Designing a minibinder against cyanobacterial CheW

The binder covers a surface of CheW, a chemotaxis protein from Cyanophyceae, made up of several beta strands, a short helix and nearby loops. Exposed backbone and hydrophobic side chains lie close together here. All structures and outcomes are computed rather than measured, and a mutant's standing reflects only how a prediction rates its interface.

Target: MIASEGFDPIEETEKLQHATDGNAVQFLLFGQGESQFAIDLMSVREVLFLRQQSICAVPNTLPYLIGLTNLRGEILAVADFGRFMGAEPVDPDSPQSRILVVEVPNGNNNALSNVRMGLALSRVYGVISVNRDRIVSSIDVSEEVAPFLRGLYDLNGSLVMILDIEALAQSERW

Starting binder, 79 residues: SNNPDLEPDLGVRVYEKDGKKVPELTFKIKQDGKDYEFTASKETSEKELEKLKKDVDDAEIDEDVKEFVKQSFDNLGSN

Folding the sequences together gives this model.
């Protein structure tokens, strides 16, 4: 075997793009219903199976809240990402359903005061490299979704909605 | 290619080491009665990543799933 034949054109193209763009950032790609979303990987703490979490429902005072769960001694509020975005609710019985545990800075204070939340969603795919310079403004997105998007991203012909996690965390829908 | 219908079980953890956040991905895949587990972090060396990708290629897993796992690990380490 020749070492040069182990060369992967896709990997080399990604390295060149990364080196020349300077703004490539890792994002977690996930789905809800028929739509694809991505969130900054550094905002993610972990991914859990929705079916494996004991979620204590809270009386219906917040329409998007599924309930509260105990994650290693800390209380975590879990929202239905589908309902939050004005789309199909997550299926709690699907083996594909996940909770995305995210952590963001708390408001305009210091970065040490973080907020954790759980987002129940249909499925998680993997990590993609996003060039921030190629995120474009959304032009035809519902008003249910638009406040929470940084923009849209073309991932090899597939449209991905780039979330603004700070906007989501500060939403009045909580 | 990225196939959104892939069924790998993705675990994600982001831990701190030396003041830097280090994301770690674990793929658990069950296919034809066999269980596979592949893990890499942002600190996985290029040599370790190449060995891991060879292990992925040698597994009896659908080719689309192999490519998605390898691409996710490449994206993780590309920064």
């Amino acid at each position: 075997m020749i070492a040069s034949e182990g060369f992967d054109p896709i990997e080399e193209t990604e390295k060149l793009q990364h080196a020349t763009d300077g703004n490539a950032v890792q994002f977690l790609l996930f789905g809800q219903g028929e739509s694809q979303f991505a969130i900054d990987l550094m905002s993610v703490r972990e991914v859990l199976f929705l079916r494996q979490q004991s979620i204590c429902a809270v009386p219906n005072t917040l329409p998007y809240l599924i309930g509260l769960t105990n994650l290693r001694g800390e209380i975590l509020a879990v929202a239905d990402f589908g309902r939050f975005m004005g789309a199909e609710p997550v299926d709690p019985d699907s083996p594909q359903s996940r909770i995305l545990v995210v952590e963001v800075p708390n408001g305009n204070n210091n970065a040490l005061s973080n907020v954790r939340m759980g987002l129940a969603l249909s499925r998680v795919y993997g990590v993609i490299s996003v060039n921030r310079d190629r995120i474009v403004s959304s032009i035809d997105v519902s008003e249910e979704v638009a406040p929470f998007l940084r923009g849209l991203y073309d991932l090899n012909g597939s449209l991905v909605m780039i979330l603004d996690i700070e906007a989501l965390a500060q939403s009045e829908r909580w | 290619s990225n196939n959104p219908d892939l069924e790998p079980d993705l675990g994600v953890r982001v831990y701190e080491k030396d003041g830097k956040k280090v994301p770690e991905l674990t793929f658990k895949i069950k296919q034809d009665g066999k269980d596979y587990e592949f893990t890499a972090s942002k600190e996985t060396s290029e040599k370790e990543l190449e060995k891991l990708k060879k292990d992925v290629d040698d597994a009896e897993i659908d080719e689309d799933v192999k490519e998605f796992v390898k691409q996710s690990f490449d994206n993780l380490g590309s920064n």

The binder's first strand pairs with the target backbone at Arg45 and Val47. Its second strand rests on target Leu41, Met42 and Val127, and its second helix runs along target residues 125 to 129. Below, replaced residues are always the binder's, and the residues they touch are the target's. The starting design is the first running best.

The first mutant changes arginine 13 to lysine and serine 78 to glutamine. The arginine grazes Arg45, and the serine grazes Gln26 and Ser129. It scores about level with the start and is not kept. Binder Gln78 hydrogen-bonds to Gln26 and Ser129, but the binder moves and its Leu10 loses hold of Val124, so gain and loss may cancel.

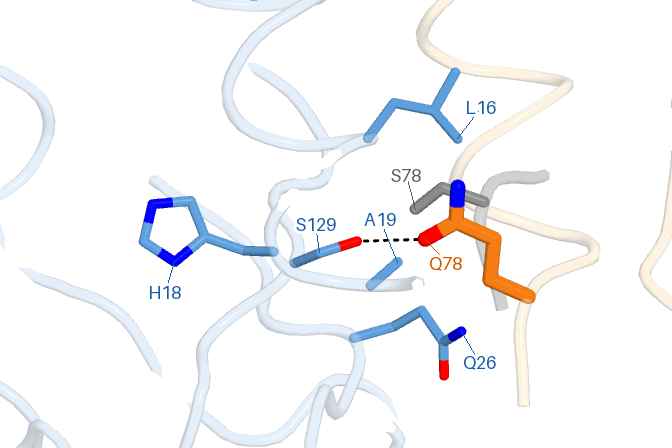
Serine 78 to glutamine near target Gln26 and Ser129, with the old side chain gray, the new one orange and target residues blue. The close-ups each come from a single predicted structure, whose polar contacts are dashed; only those that persist from model to model count as bonds in the text.

Next come leucine 6 to aspartate, valine 12 to glutamine and lysine 21 to valine. The leucine has no stable contact, the valine pairs with and leans on Val47, and the lysine bonds to the Met42 backbone. This mutant scores far below the start and cannot be placed reliably. A polar group at a hydrophobic contact and the loss of the lysine's bond are both plausible causes.

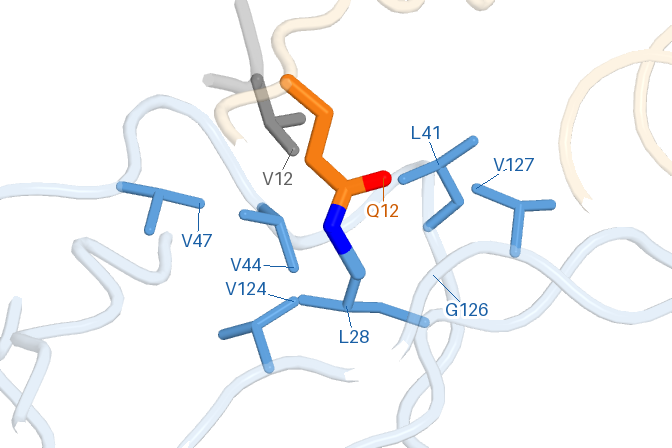
Valine 12 to glutamine, with target Leu41, Val44 and Val47.

Phenylalanine 68 to isoleucine is tried with asparagine 75 to phenylalanine. The original ring lies on Tyr125 and Gly126, while the asparagine hydrogen-bonds to Gln26 and the Val127 backbone. The pair scores far below the start, with no dependable binding geometry. A phenyl ring cannot make an amide's hydrogen bonds, which may contribute.

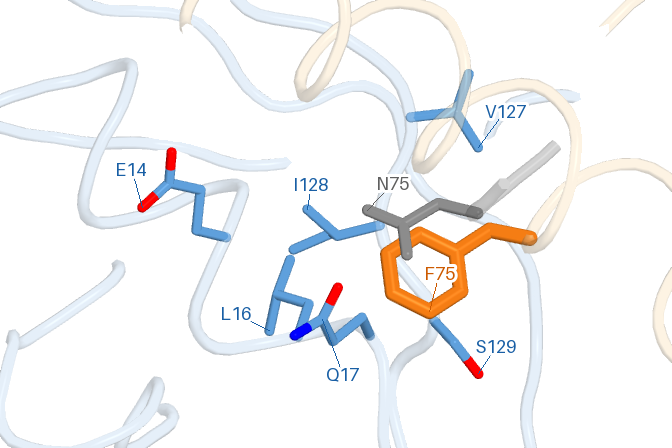
Asparagine 75 to phenylalanine, with target Val127, Ile128 and Ser129.

Another mutant combines arginine 13 to glutamate, asparagine 75 to leucine and asparagine 79 to glutamine. Positions 13 and 79 touch the target lightly, whereas 75 holds the Val127 backbone. It scores below the start, and its placement is uncertain. Leucine is close to asparagine in size, hinting that polarity matters at 75, though the other replacements may share the cost.

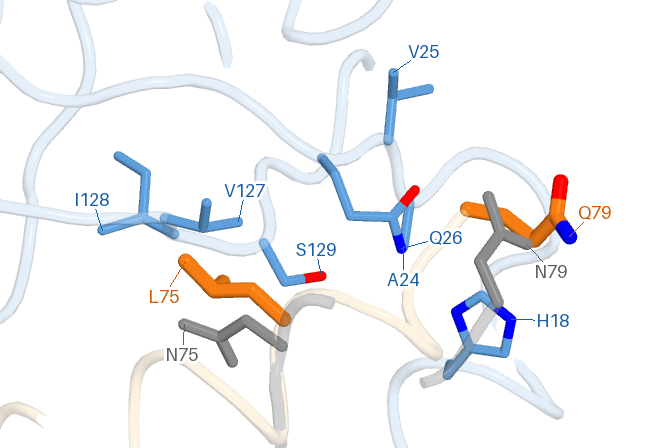
Asparagine 75 to leucine and asparagine 79 to glutamine, laid onto the earlier pose near target Gln26 and Val127.

Arginine 13 to lysine returns with glutamine 71 to lysine and serine 72 to asparagine. The glutamine brushes Glu14 and Val127, and the serine bonds to the Val127 backbone. This mutant scores far above the start and becomes the running best. The binder settles differently, with its Asn72 keeping the bond and its Lys71 making no lasting contact. The longer amide may reach the backbone more comfortably, but the contacts do not explain so large a gain.

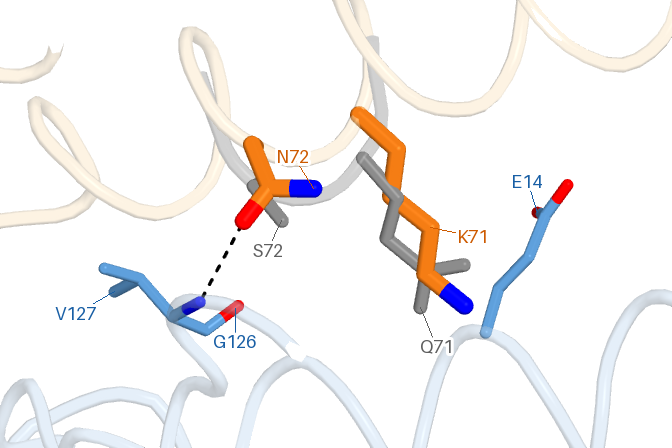
Serine 72 to asparagine and glutamine 71 to lysine, with target Glu14, Gly126 and Val127.

Proline 4 to aspartate and leucine 10 to glutamine follow. The proline has no steady partner, and the leucine sits on Gly126. The result scores far below the running best. Binder Gln10 only skims Phe49 and residues 124 to 126, suggesting that a polar side chain suits this patch poorly, although losing the proline could also matter.

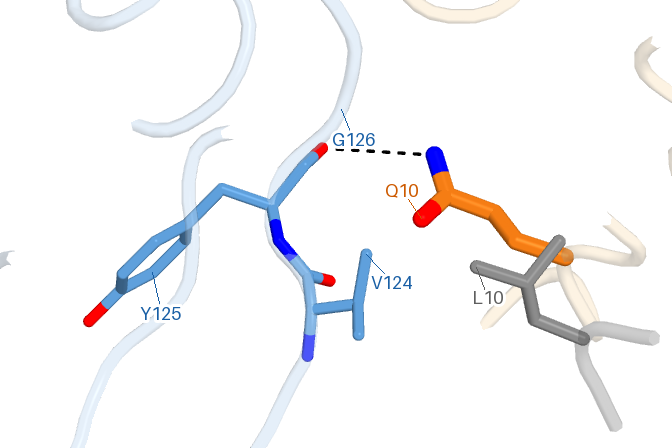
Leucine 10 to glutamine, with target Val124, Tyr125 and Gly126.

The next set is glutamate 7 to glutamine, valine 12 to asparagine and leucine 76 to isoleucine. The glutamate bonds to Gln96 and forms a salt bridge with Arg123, the valine lies against Val47, and the leucine grazes Gln26, Leu41 and Val127. It scores far below the running best and has no trustworthy placement. A polar residue at 12 is again a suspect, as is the removal of the salt bridge's charge.

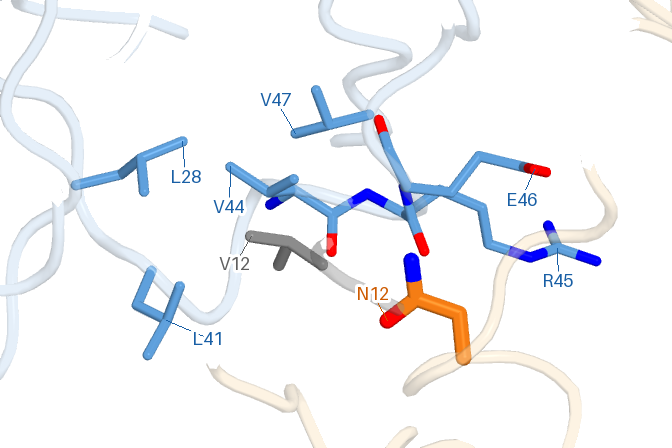
Valine 12 to asparagine, laid onto the earlier pose beside target Leu41, Val44 and Val47.

Phenylalanine 68 to serine, glycine 77 to leucine and serine 78 to glutamine come together. The ring now only brushes Tyr125, the glycine has no regular contact, and the serine bonds to Gln26 and Ser129. This mutant scores above the running best and takes its place. In an adjusted pose, binder Gln78 bonds to the same partners, while positions 68 and 77 make no stable contact. Leucine may steady the helix better than glycine, and the ring is evidently dispensable here.

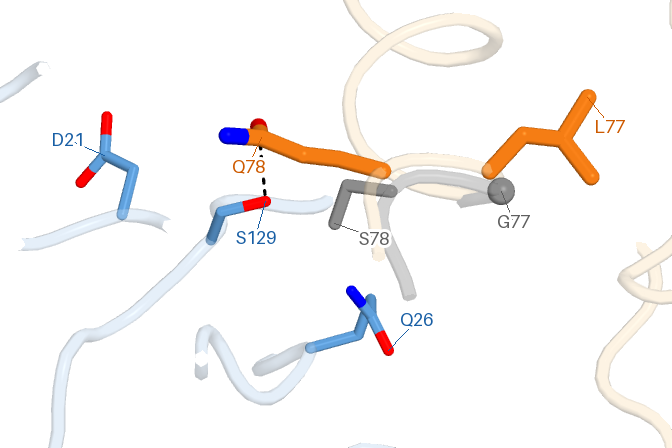
Serine 78 to glutamine and glycine 77 to leucine, with target Asp21, Gln26 and Ser129.

Then come leucine 25 to valine, leucine 76 to phenylalanine and asparagine 79 to tyrosine. The first leucine presses on Val127, the second lightly meets Gln26, Leu41 and Val127, and the asparagine grazes Asp21. The mutant scores far below the running best. Position 25 now hardly reaches Val127, and binder Asn72 and Asn75 both lose their bonds to its backbone. Reshaping the side chains around Val127 probably displaces the helix.

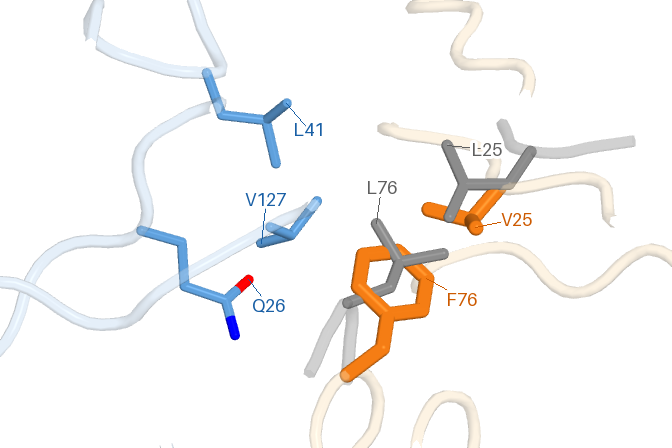
Leucine 76 to phenylalanine and leucine 25 to valine, with target Gln26, Leu41 and Val127.

On the first strand, one mutant changes aspartate 9 to serine, leucine 10 to isoleucine and valine 14 to isoleucine. The aspartate rests on Phe49, the leucine skims Val47 and residues 124 to 126, and the valine contacts Val44 while pairing with Arg45. It scores far below the running best. Binder Ile14 lies on Met42 instead of Val44, and binder Lys21 loses its grip on Met42, so the added bulk may crowd the lysine out.

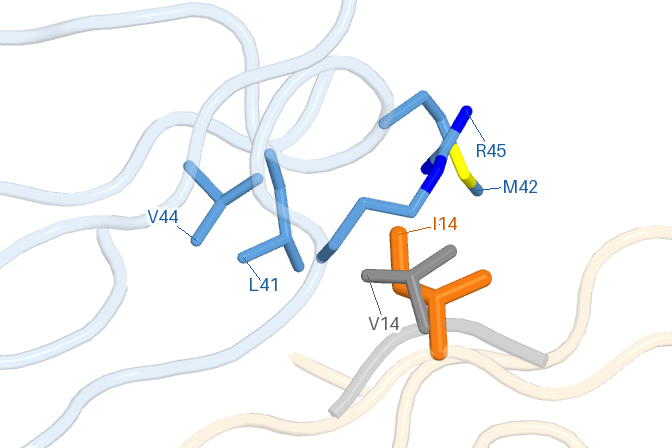
Valine 14 to isoleucine, with target Met42, Val44 and Arg45.

Aspartate 9 to serine recurs with valine 12 to phenylalanine and lysine 21 to leucine. The old residues hold Phe49, Val47 and Met42, respectively. This combination scores below the running best. The new ring spreads over Leu41, Val44, Arg45 and Val47, but position 21 leaves Met42, binder Val14 leaves Val44 and binder Pro23 leaves Leu41. The ring seems to gain contacts at its neighbors' expense, and leucine cannot supply the lysine's hydrogen bond.

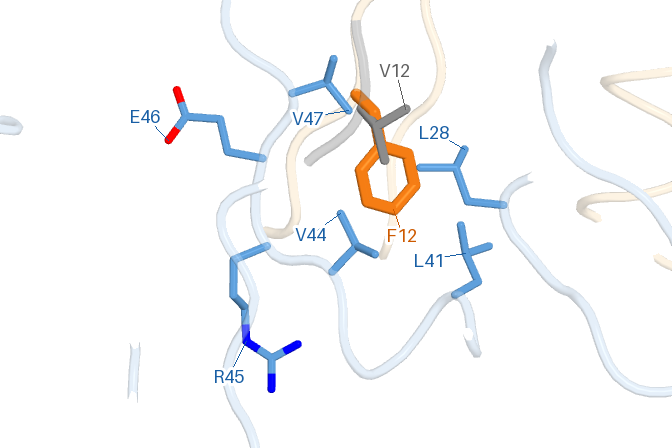
Valine 12 to phenylalanine, with target Leu41, Val44, Arg45 and Val47.

Proline 23 to alanine is paired with lysine 42 to threonine. The proline lies on Leu41 and Met42, and the lysine bonds to Gln26. The pair scores above the running best and is carried forward. Binder Ala23 keeps both contacts, while binder Thr42 only grazes the target. As the binder resettles, its Val14 reaches Met42, its Leu76 backbone takes over a bond to Gln26 from Gln78, and that glutamine bonds to the Ala24 backbone. Smaller side chains may permit a closer fit, though neither replacement is tested alone.

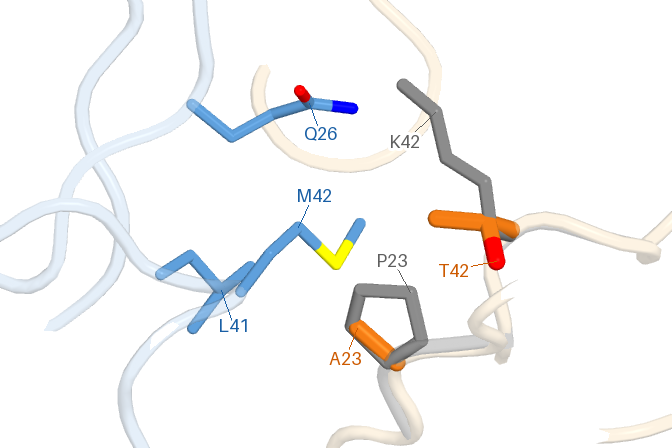
Proline 23 to alanine and lysine 42 to threonine, with target Gln26, Leu41 and Met42.

The following mutant has proline 4 to serine, aspartate 9 to glycine and leucine 76 to valine. The proline has no fixed partner, the aspartate touches Phe49, and the leucine's backbone bonds to Gln26. It scores far below the running best. That bond survives, but the Phe49 contact goes. Glycine may loosen the strand, and valine suits a helix less well than leucine.

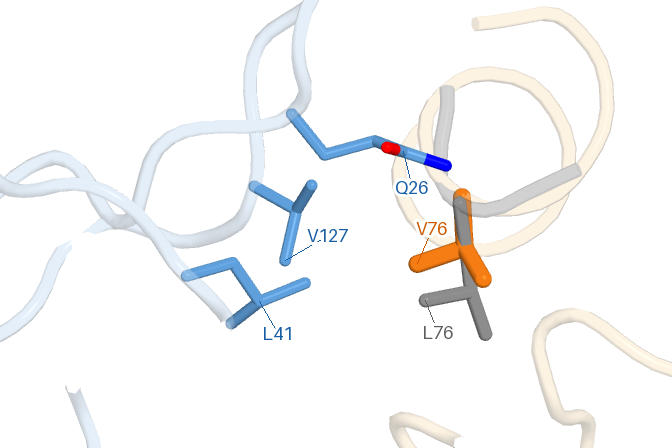
Leucine 76 to valine, with target Gln26, Leu41 and Val127.

Lysine 21 to tyrosine, asparagine 75 to serine and leucine 76 to threonine alter residues bonded to Met42, Val127 and Gln26, respectively. Together they score far below the running best. The tyrosine turns to Arg45, the serine makes no bond to Val127, and binder Gln78 trades Ala24 and Gln26 for Ser129. Giving up several bonds to the target's backbone is the likely cost.

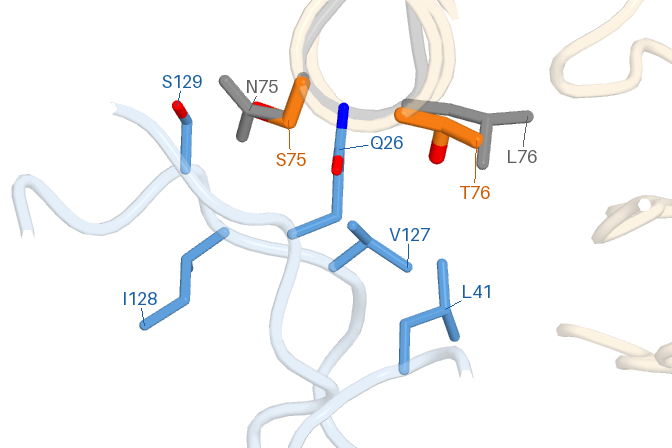
Asparagine 75 to serine and leucine 76 to threonine, with target Gln26, Val127 and Ile128.

Leucine 10 to tyrosine comes with threonine 42 to methionine and asparagine 75 to threonine. The first two old residues touch the target lightly, and the asparagine bonds to Val127. The mutant scores far below the running best. All three new side chains find contacts, but the Val127 bond from 75 disappears and binder Val14 and Ala23 leave Met42. Extra packing apparently cannot make up for these losses.

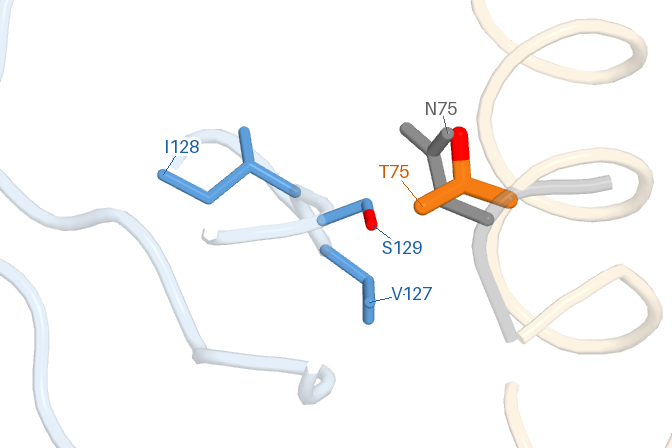
Asparagine 75 to threonine, with target Val127, Ile128 and Ser129.

Leucine 10 to isoleucine is now tried with lysine 13 to glutamate. The leucine skims Val47 and residues 124 to 126, and the lysine brushes Arg45 and Glu46. This mutant scores about even with the running best, which stays. The isoleucine rests on Val124 and Tyr125, and the glutamate remains peripheral. Charge at 13 seems to matter little, and the earlier drop with isoleucine at 10 probably arose at 9 or 14.

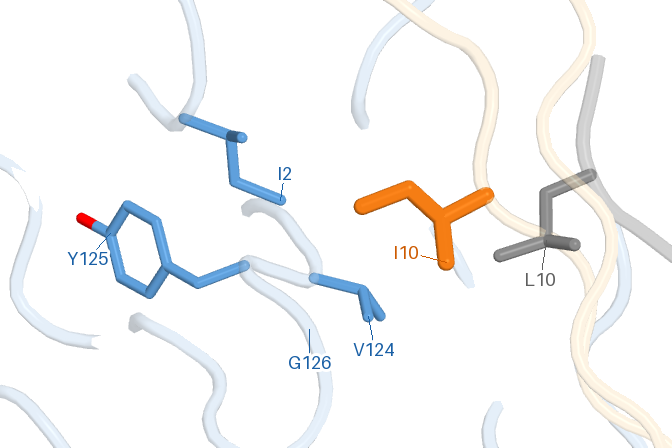
Leucine 10 to isoleucine, with target Val124, Tyr125 and Gly126.

Aspartate 9 to glutamine, valine 14 to threonine and asparagine 72 to histidine are combined next. The old residues contact Phe49, the Met42 to Arg45 stretch and the Val127 backbone, respectively. The mutant scores below the running best. The glutamine keeps Phe49, the threonine swaps packing against Val44 for a bond to its backbone, and the histidine bonds to Tyr125 and Val127. The contacts do not clearly explain the decline.

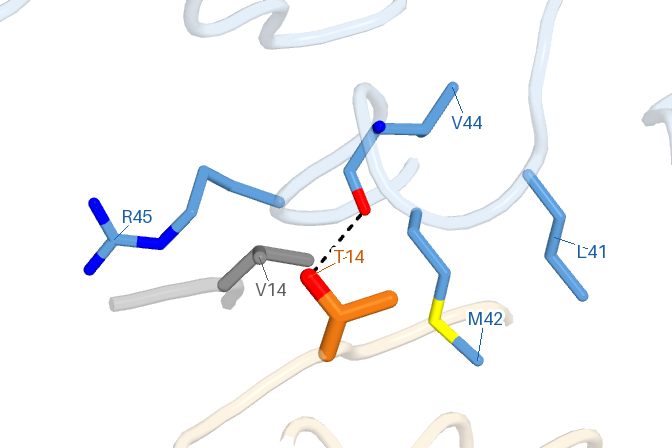
Valine 14 to threonine, with target Met42, Val44 and Arg45.

Aspartate 5 to asparagine and glutamate 7 to lysine accompany asparagine 72 to alanine. The aspartate has no consistent contact, the glutamate grazes Gln96, and the asparagine bonds to Val127. This mutant scores far below the running best and docks differently. Alanine cannot make the side-chain bond, a plausible cause, although the loop also loses negative charge.

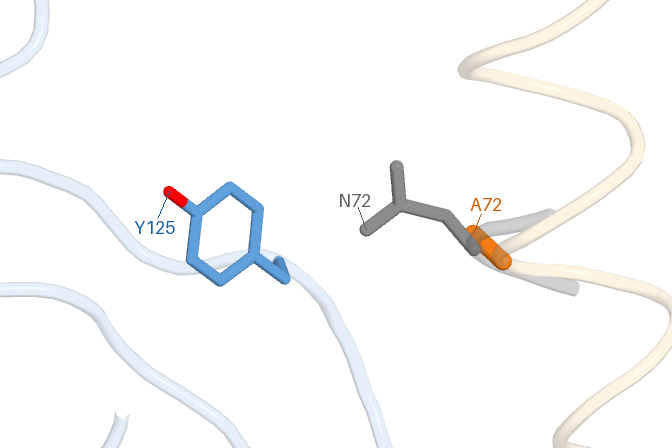
Asparagine 72 to alanine near target Tyr125, with the old binder laid onto the new pose.

The best design overall is the one reached with proline 23 to alanine and lysine 42 to threonine. It also carries binder Lys13, Ser68, Lys71, Asn72, Leu77 and Gln78. It scores far above the start, and its interface is predicted with confidence.

Final binder: SNNPDLEPDLGVKVYEKDGKKVAELTFKIKQDGKDYEFTASTETSEKELEKLKKDVDDAEIDEDVKESVKKNFDNLLQN

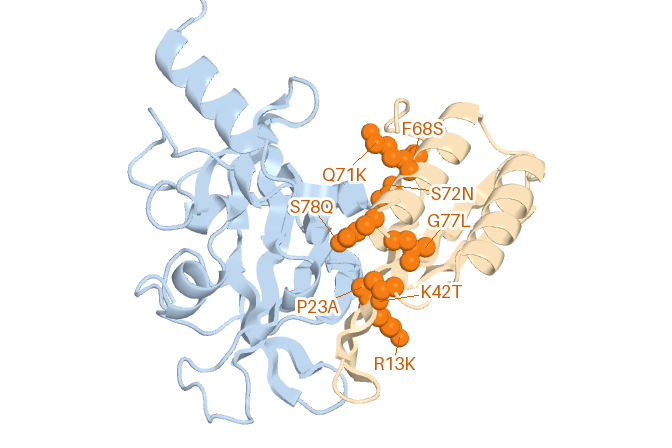
The final complex, with the target pale blue, the binder pale orange and side chains that differ from the start as orange spheres.

The predictions favor a binder that satisfies this target's exposed backbone in two places. One is the strand edge at target Arg45 and Val47, paired with compact hydrophobic valines at binder 14 and 12. The other is target Val127, bonded by asparagines at binder 72 and 75 and flanked by leucines at 25 and 76. Around target Leu41 and Met42, they favor a small residue at binder 23 and a lysine at 21 that reaches the backbone. Binder Asp9 against target Phe49 and binder Gln78 beside target Ala24 and Gln26 complete the interface, while binder 13 appears tolerant and 10 accepts leucine or isoleucine.

Because replacements always come in groups, the cautions are inferences. The predictions disfavor polar residues at binder 10 and 12, extra bulk at 12 and 14, reshaping Leu76, and any replacement that gives up a hydrogen bond to the backbone of target Met42 or Val127, even when it adds contacts elsewhere.